Target, an anti-sigma factor antagonist from Nitrospirota: MAYTMEEFMNVTQEKRENVVVVHLAGRFDFGARKTFKDGLGEAMKEELPIVLNFGEVSFVDSSALGILVIAHQTLKSKKIPFSLVNPQPYVRQVLDLANVAKMIPIYQTIGEVPQMAVVSS

Starting nanobody, numbered sequentially along the chain: EVQLVESGGGLVQAGGSLRLFCAASGFTVSNAFMAWLRQAPGKRREWVALISPGGSTNYADSVKDRFTISRDNAKNTVSLQMNSLKPEDTAIYFCARLAPGYPILWGQGTQVTVSS

Computed backbone of the complex, before any changes:
Amino acid sequence: MAYTMEEFMNVTQEKRENVVVVHLAGRFDFGARKTFKDGLGEAMKEELPIVLNFGEVSFVDSSALGILVIAHQTLKSKKIPFSLVNPQPYVRQVLDLANVAKMIPIYQTIGEVPQMAVVSS
Amino acid sequence: EVQLVESGGGLVQAGGSLRLFCAASGFTVSNAFMAWLRQAPGKRREWVALISPGGSTNYADSVKDRFTISRDNAKNTVSLQMNSLKPEDTAIYFCARLAPGYPILWGQGTQVTVSS
């Protein structure tokens, strides 16, 4: 017997020396709004640049673009740098239609994020 | 039959004002994020203003304090008041709907030209 389970959005975070990486998984749609907002709020407590990892985001609807614009405003008002990494091809196409990269830098891999530079101890 | 129709564009002198309107049909504007984006010649679209279902607003830095997005639920319209216009505001302005479970809905755009 085989079946497919619908993905629900999960948000986890990983503090690194120079950034907080927020890992998103599943469907980033209107139903994910509270989970995303709560996860972003937790990440903001670290007061470090925030990197959203879209690597496991399978779907984005147009309301998610509105959610991202609001997140951009919130982080900018607190002077927290904000970037996206690793969007799957479909998700990248949706982000490109609205030129999200103009507001929020989008990188192919997490290693390309400027704030991930090697830190001297 | 879901549709957005922009109006109110035109030619205006630098320092002047314009008000753009976006008339929506087939859905209720207060149930979605509504936005204005613009595209200058030879450039990609950029975000200008956003209003959430709850009424929160967001603006690009380049237009903040000069432009105001608002919503008229009785007329099912969204508008963009543009003050202190500059030549760099010259663009085609698009109304957009960002709604749960749907792709972006675009209007056809209205031209704004700001001469010096």
């Amino acid at each position: 017997m085989a079946y497919t389970m619908e993905e629900f959005m999960n948000v986890t975070q990983e503090k690194r020396e120079n950034v907080v990486v927020v890992h998103l998984a599943g469907r980033f749609d209107f139903g994910a709004r509270k989970t995303f907002k709560d996860g972003l709020g937790e990440a903001m407590k670290e007061e470090l640049p925030i990197v959203l990892n879209f690597g496991e985001v399978s779907f984005v609807d147009s309301s998610a673009l509105g959610i991202l614009v609001i997140a951009h405003q919130t982080l900018k008002s607190k002077k927290i740098p904000f970037s996206l990494v690793n969007p799957q091809p479909y998700v990248r196409q949706v982000l490109d239609l609205a030129n999200v990269a103009k507001m929020i830098p989008i990188y192919q891999t997490i290693g390309e994020v400027p704030q991930m530079a090697v830190v001297s101890s | 039959e879901v549709q957005l129709v922009e109006s109110g564009g035109g030619l205006v002198q630098a320092g002047g004002s314009l008000r753009l309107f976006c008339a929506a049909s087939g859905f209720t504007v207060s149930n979605a994020f509504m936005a204005w984006l613009r595209q200058a010649p030879g450039k990609r679209r950029e975000w200008v203003a956003l209003i959430s279902p709850g009424g929160s607003t967001n603006y690009a830095d380049s237009v903040k304090d000069r432009f105001t997005i608002s919503r008229d639920n009785a007329k099912n319209t969204v508008s963009l008041q543009m003050n202190s216009l500059k030549p760099e505001d010259t663009a085609i302005y698009f109304c957009a709907r960002l709604a749960p479970g749907y792709p972006i809905l675009w209007g056809q755009g209205t031209q704004v030209t700001v001469s010096s």

Every binding outcome here is computed from a predicted structure, and nothing is measured.

## Mutant 1: Y102T+P103N

With Y102T+P103N in place, the target is predicted to be engaged far worse than by the starting nanobody, which serves as the template. In the template, CDR3 residues Tyr102 and Pro103 both hydrogen-bond to target Ser62 through their backbones. The mutant has no reliable pose. Backbone bonds depend on loop shape, so the swaps may act by reshaping CDR3.

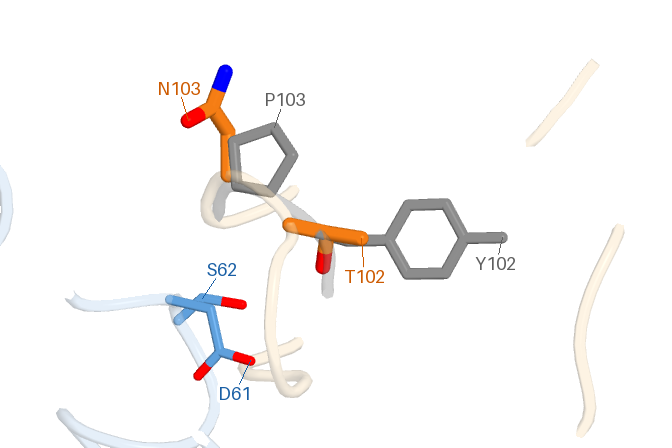
Y102T+P103N overlaid on the template's pose, with old side chains in gray, new ones in orange, and target Asp61 and Ser62 in blue. In every panel, a dashed line is a polar contact in that particular model; only those that persist from model to model count as bonds in the text.

## Mutant 2: L98S+A99Q

The binder is altered by L98S+A99Q, and its predicted grip on the target is greatly loosened. In CDR3, Leu98 rests against target Ser62 and Leu65, while the Ala99 backbone hydrogen-bonds to that serine. The mutant cannot be placed with confidence. A small, polar serine would plausibly give up the leucine's hydrophobic contact, though the glutamine may also contribute.

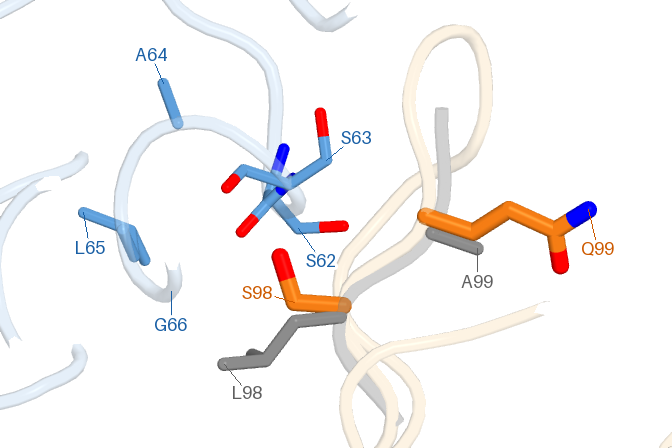
L98S+A99Q overlaid on the template's pose, beside target Ser62, Ser63 and Leu65.

## Mutant 3: L98F+I104V

All told, the L98F+I104V mutant is expected to bind much more weakly than the template. Binder Leu98 and Ile104 share a patch formed by target Ser62 and Leu65, and no dependable pose emerges once they change. Both replacements are hydrophobic, which suggests that shape matters too: phenylalanine may crowd the patch, or the shorter valine may fall short of it.

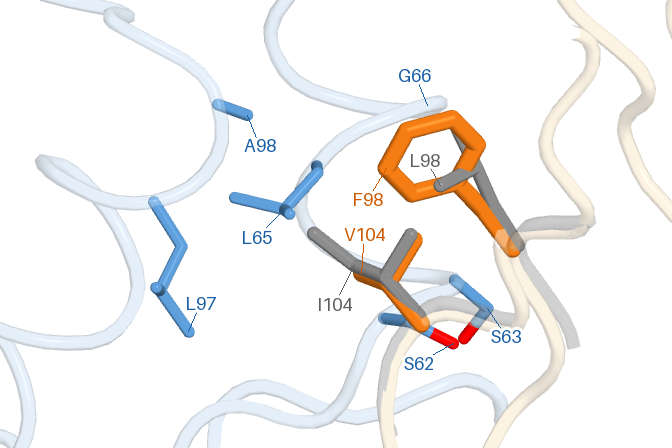
L98F+I104V on the template's pose, near target Ser62, Leu65, Leu97 and Ala98.

## Mutant 4: L98T+I104M

For the binder carrying L98T+I104M, the computed association is strongly disfavored relative to the template. The same CDR3 pair over target Ser62 and Leu65 is replaced, and the resulting pose is too uncertain to read. Threonine is shorter and more polar than leucine, and methionine more flexible than isoleucine, so either could cover the target's leucine less well.

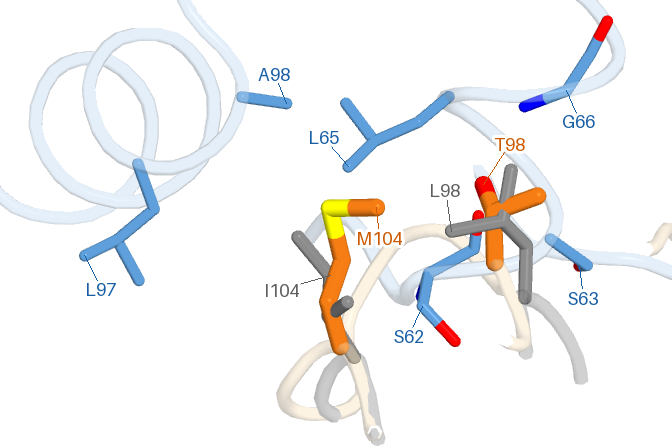
L98T+I104M on the template's pose, near target Ser62, Leu65, Leu97 and Ala98.

## Mutant 5: N58Y+P103N

With N58Y+P103N in place, the target is predicted to be engaged better than by the template. In CDR2, Asn58 lies against target Gln73 and hydrogen-bonds to it. Tyr58 gives up that bond but spreads across target Val69, His72, Gln73 and Met103. In CDR3, Asn103 only grazes target Ser62, without the backbone bond that Pro103 makes. Elsewhere, framework Glu46 gains a salt bridge to target Lys102.

An aromatic ring suits this partly hydrophobic surface and is a likely source of the gain, although neither swap is tested alone. Both carry forward into the new template.

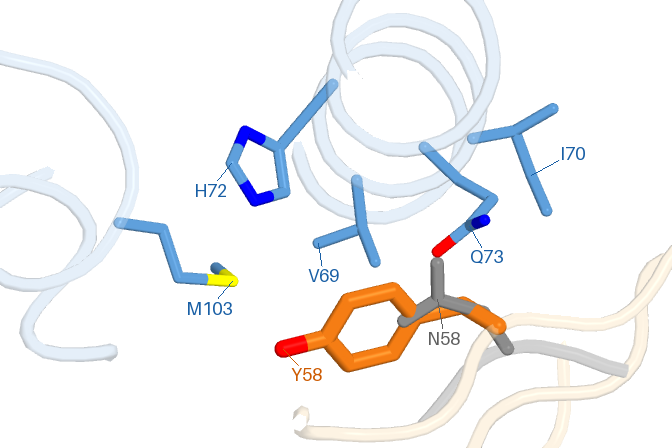
N58Y with target Val69, His72, Gln73 and Met103.

## Mutant 6: T57F+N103A

The binder is altered by T57F+N103A, and its modelled grip is thereby tightened. Phe57 in CDR2, like the threonine before it, only brushes target Ile70 and Gln73, and Ala103 has as little contact with target Ser62 as Asn103 does. The shifts lie elsewhere: binder Ser52 settles against target Ile70 and binder Pro100 against target Ser63, while binder Pro53 eases away from target Phe30.

The swapped residues' own contacts do not explain the gain, which may reflect a small resettling of the loops. This mutant becomes the template, carrying Phe57, Tyr58 and Ala103.

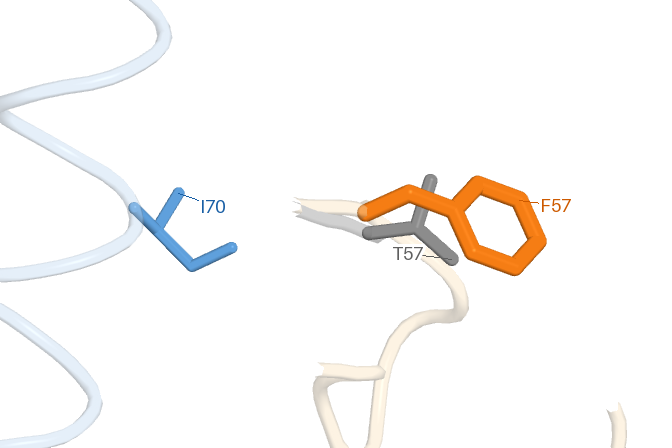
T57F beside target Ile70.

## Mutant 7: P53V+A99S

All told, the P53V+A99S mutant is predicted to bind more weakly than the template, and it is dropped. Val53 in CDR2 skims target Phe30 just as the proline does, and Ser99 keeps the backbone hydrogen bond to target Ser62. These contacts leave the decline unexplained. One possibility is that CDR2 holds its shape less well without the rigid proline.

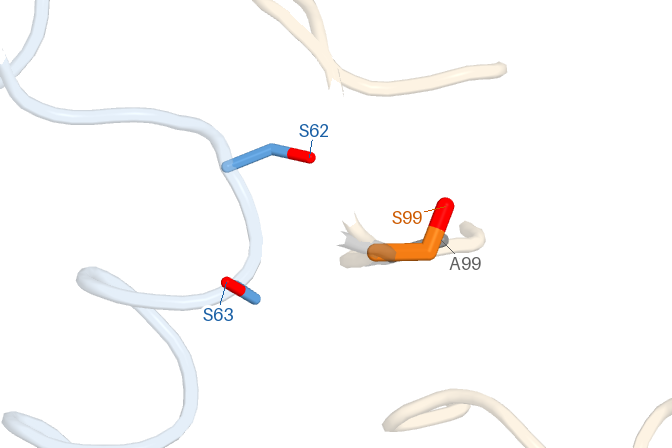
A99S beside target Ser62 and Ser63.

## Mutant 8: F33S+Y58S

For the binder carrying F33S+Y58S, the predicted association is heavily disfavored relative to the template. Phe33 in CDR1 covers target Phe30, Ser63, Gly66 and Ile67, and binder Tyr58 covers the patch around target Val69 and Met103. With serines in their place, no trustworthy pose is found. Losing both rings probably strips away much of the nonpolar contact, though their shares cannot be separated.

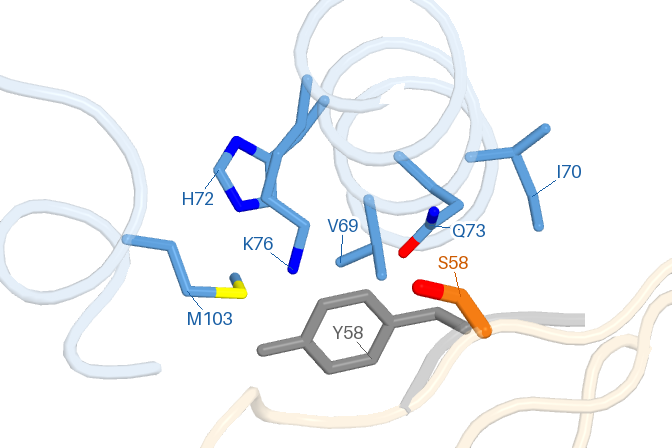
Y58S on the template's pose, facing target Val69, His72, Gln73 and Met103.

## Mutant 9: L98I+A103Q

With L98I+A103Q in place, computed engagement of the target is far worse than with the template. Binder Leu98 sits on target Ser62 and Leu65, whereas Ala103 hardly reaches that serine. The mutant's placement is uncertain. Isoleucine matches leucine in size but branches nearer the backbone, which could spoil a close fit. The larger glutamine could also disturb the loop.

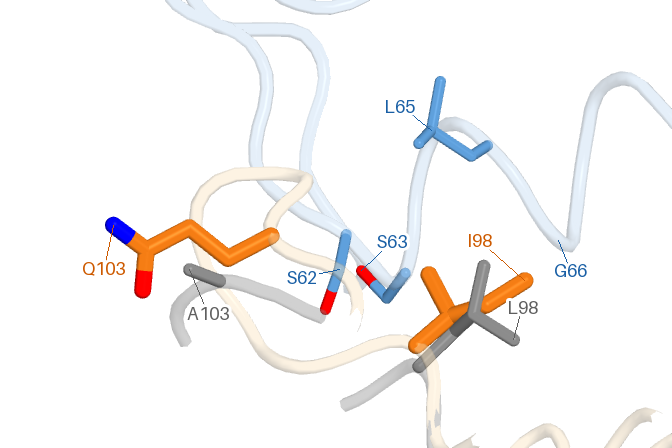
L98I+A103Q on the template's pose, near target Ser62, Leu65 and Gly66.

## Mutant 10: L98F+P100R

The binder is altered by L98F+P100R, and its expected grip is sharply loosened. In the template, Leu98 meets target Ser62 and Leu65, and Pro100 nestles against target Phe30 and Ser63. The mutant yields no credible pose. Arginine puts a long, charged chain where a compact ring meets an aromatic one, and this may add to any crowding from Phe98 in the binder.

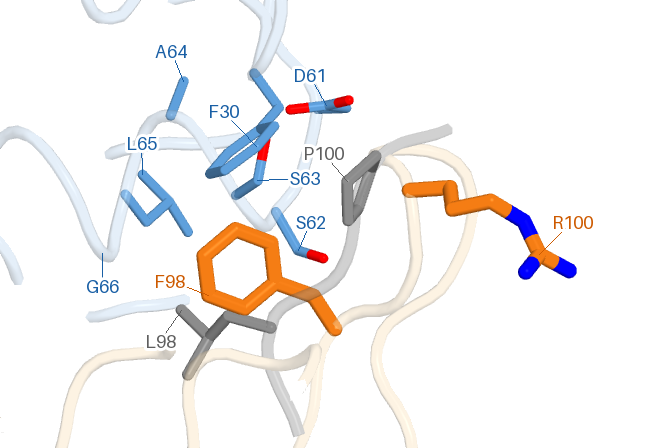
L98F+P100R on the template's pose, near target Phe30, Ser62, Ser63 and Leu65.

## Mutant 11: L98F+P100Y

All told, the L98F+P100Y mutant is computed to bind far more weakly than the template. The same contacts with target Phe30, Ser62, Ser63 and Leu65 are at stake, and the pose is again unresolved. Neutral tyrosine at binder position 100 does not rescue the design, so arginine's charge is unlikely to be the whole explanation for the previous mutant. The shared L98F, the loss of proline, or both could be responsible.

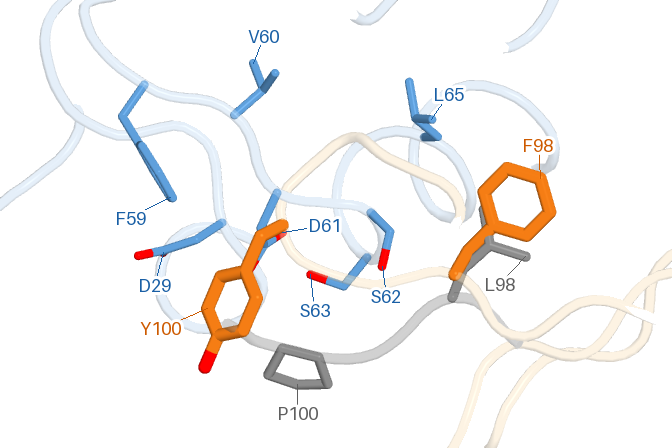
L98F+P100Y on the template's pose, near target Asp29, Phe59, Ser62 and Leu65.

## Mutant 12: Y58R+A99N

For the binder carrying Y58R+A99N, the modelled association is much less favorable than the template's. Binder Tyr58 lies across target Val69, His72, Gln73 and Met103, and Ala99 bonds to target Ser62 through its backbone. The new contacts cannot be reliably assigned. Arginine may be a poor substitute for the ring, bringing positive charge near target Lys76, but an effect of the asparagine is not excluded.

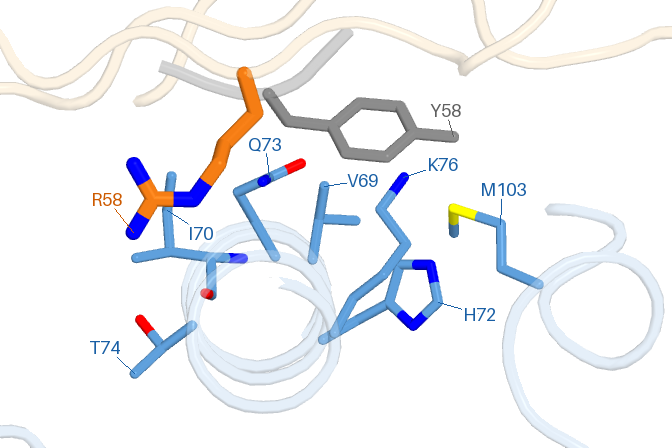
Y58R on the template's pose, facing target Val69, His72, Gln73, Lys76 and Met103.

## Mutant 13: S56F+L98I

With S56F+L98I in place, the target is expected to be engaged much less well than by the template. Ser56 in CDR2 touches target Ile70, and binder Leu98 touches target Ser62 and Leu65. No convincing pose survives the swaps. A second large loss involving L98I points toward a need for leucine's shape, although phenylalanine may also be too bulky beside target Ile70.

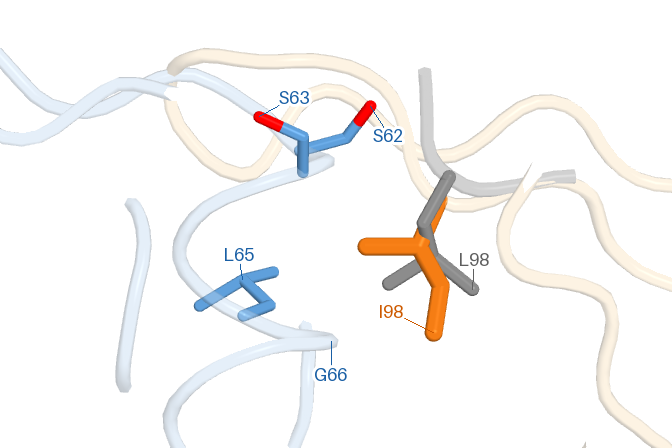
L98I on the template's pose, beside target Ser62, Leu65 and Gly66.

## Mutant 14: G101Y+A103E

The binder is altered by G101Y+A103E, and its predicted hold becomes far looser. In the template's CDR3, the Gly101 backbone hydrogen-bonds to target Asp61, and Ala103 lies at the fringe of target Ser62. The mutant has no well-defined placement. Tyrosine may resist a backbone conformation that glycine allows, and the glutamate may be repelled by target Asp61.

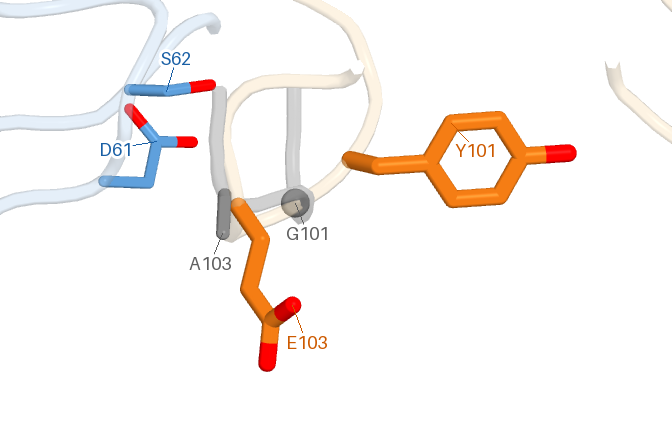
G101Y+A103E with target Asp61 and Ser62.

## Mutant 15: R97S+A99Y

All told, the R97S+A99Y mutant is predicted to bind about as well as the template, which is retained. Binder position 97 makes only glancing contact with target Ser62, whether as arginine or serine. Tyr99 preserves the alanine's backbone hydrogen bond to the same residue. Position 99 thus appears to accept a large ring, at least in this pairing, perhaps because its contact runs through the main chain.

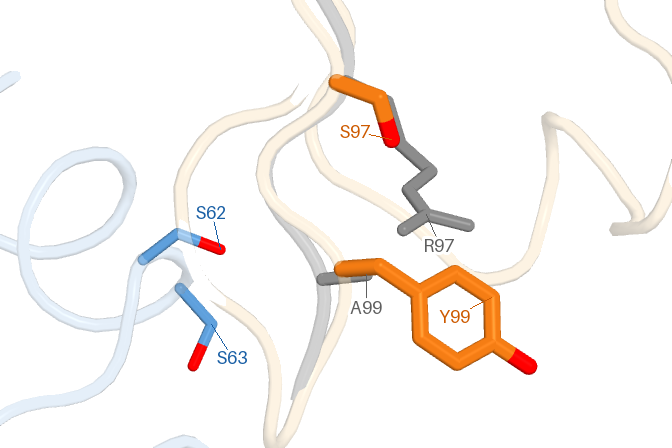
R97S+A99Y with target Ser62 and Ser63.

## Mutant 16: S52F+L98Y

For the binder carrying S52F+L98Y, the computed association is strongly disfavored relative to the template. Ser52 in CDR2 fits against target Ile70, and Leu98 in CDR3 against target Ser62 and Leu65. With aromatic rings at both sites, the binder cannot be positioned with any certainty. Either ring could hold its loop away from the target helix.

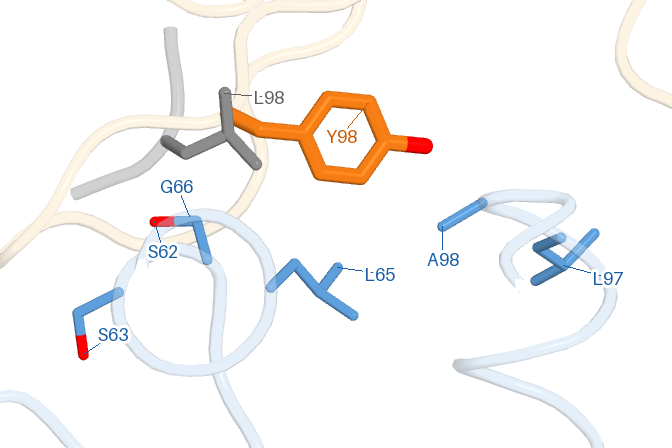
L98Y with target Ser62, Leu65, Leu97 and Ala98.

## What the predictions favor

The best design is mutant 6, which differs from the start by T57F+N58Y+P103A. It has a confidently modelled interface and is predicted to bind far better than the starting nanobody.

Final sequence: EVQLVESGGGLVQAGGSLRLFCAASGFTVSNAFMAWLRQAPGKRREWVALISPGGSFYYADSVKDRFTISRDNAKNTVSLQMNSLKPEDTAIYFCARLAPGYAILWGQGTQVTVSS

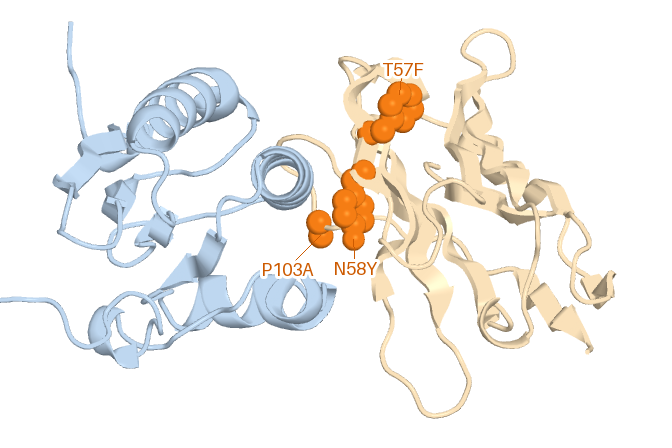
The whole final complex, with the target in pale blue, the binder in pale orange and the side chains that differ from the start as orange spheres.

The predictions favor a binder that covers the target's helical face from Ser62 to Lys76 with well-fitted hydrophobic and aromatic side chains. Binder Phe33 lies over target Phe30, Gly66 and Ile67, while binder Trp47 and Tyr58 share target Val69 and Met103. Binder Leu50 and the small Ser52 and Ser56 surround target Ile70, and binder Leu98 and Ile104 cover target Leu65. Leucine is the preferred choice at binder position 98: every mutant that replaces it fares far worse, although each also carries a second swap.

The favored CDR3 keeps Pro100 and Gly101, with backbone hydrogen bonds from Ala99 and Tyr102 to target Ser62 and from Gly101 to target Asp61. The framework adds salt bridges, from binder Glu46 to target Lys102 and from binder Asp61 to target Lys76. Binder positions 97 and 99 show some room for variation, and Phe57 and Ala103 are favored as a pair despite little direct contact.

As far as paired swaps can show, the predictions argue against removing the binder's rings at 33 and 58, adding bulk at 52 or 56, placing glutamine or glutamate at 103, and replacing Leu98 or the Pro100 to Tyr102 stretch that presents the CDR3 backbone to the target.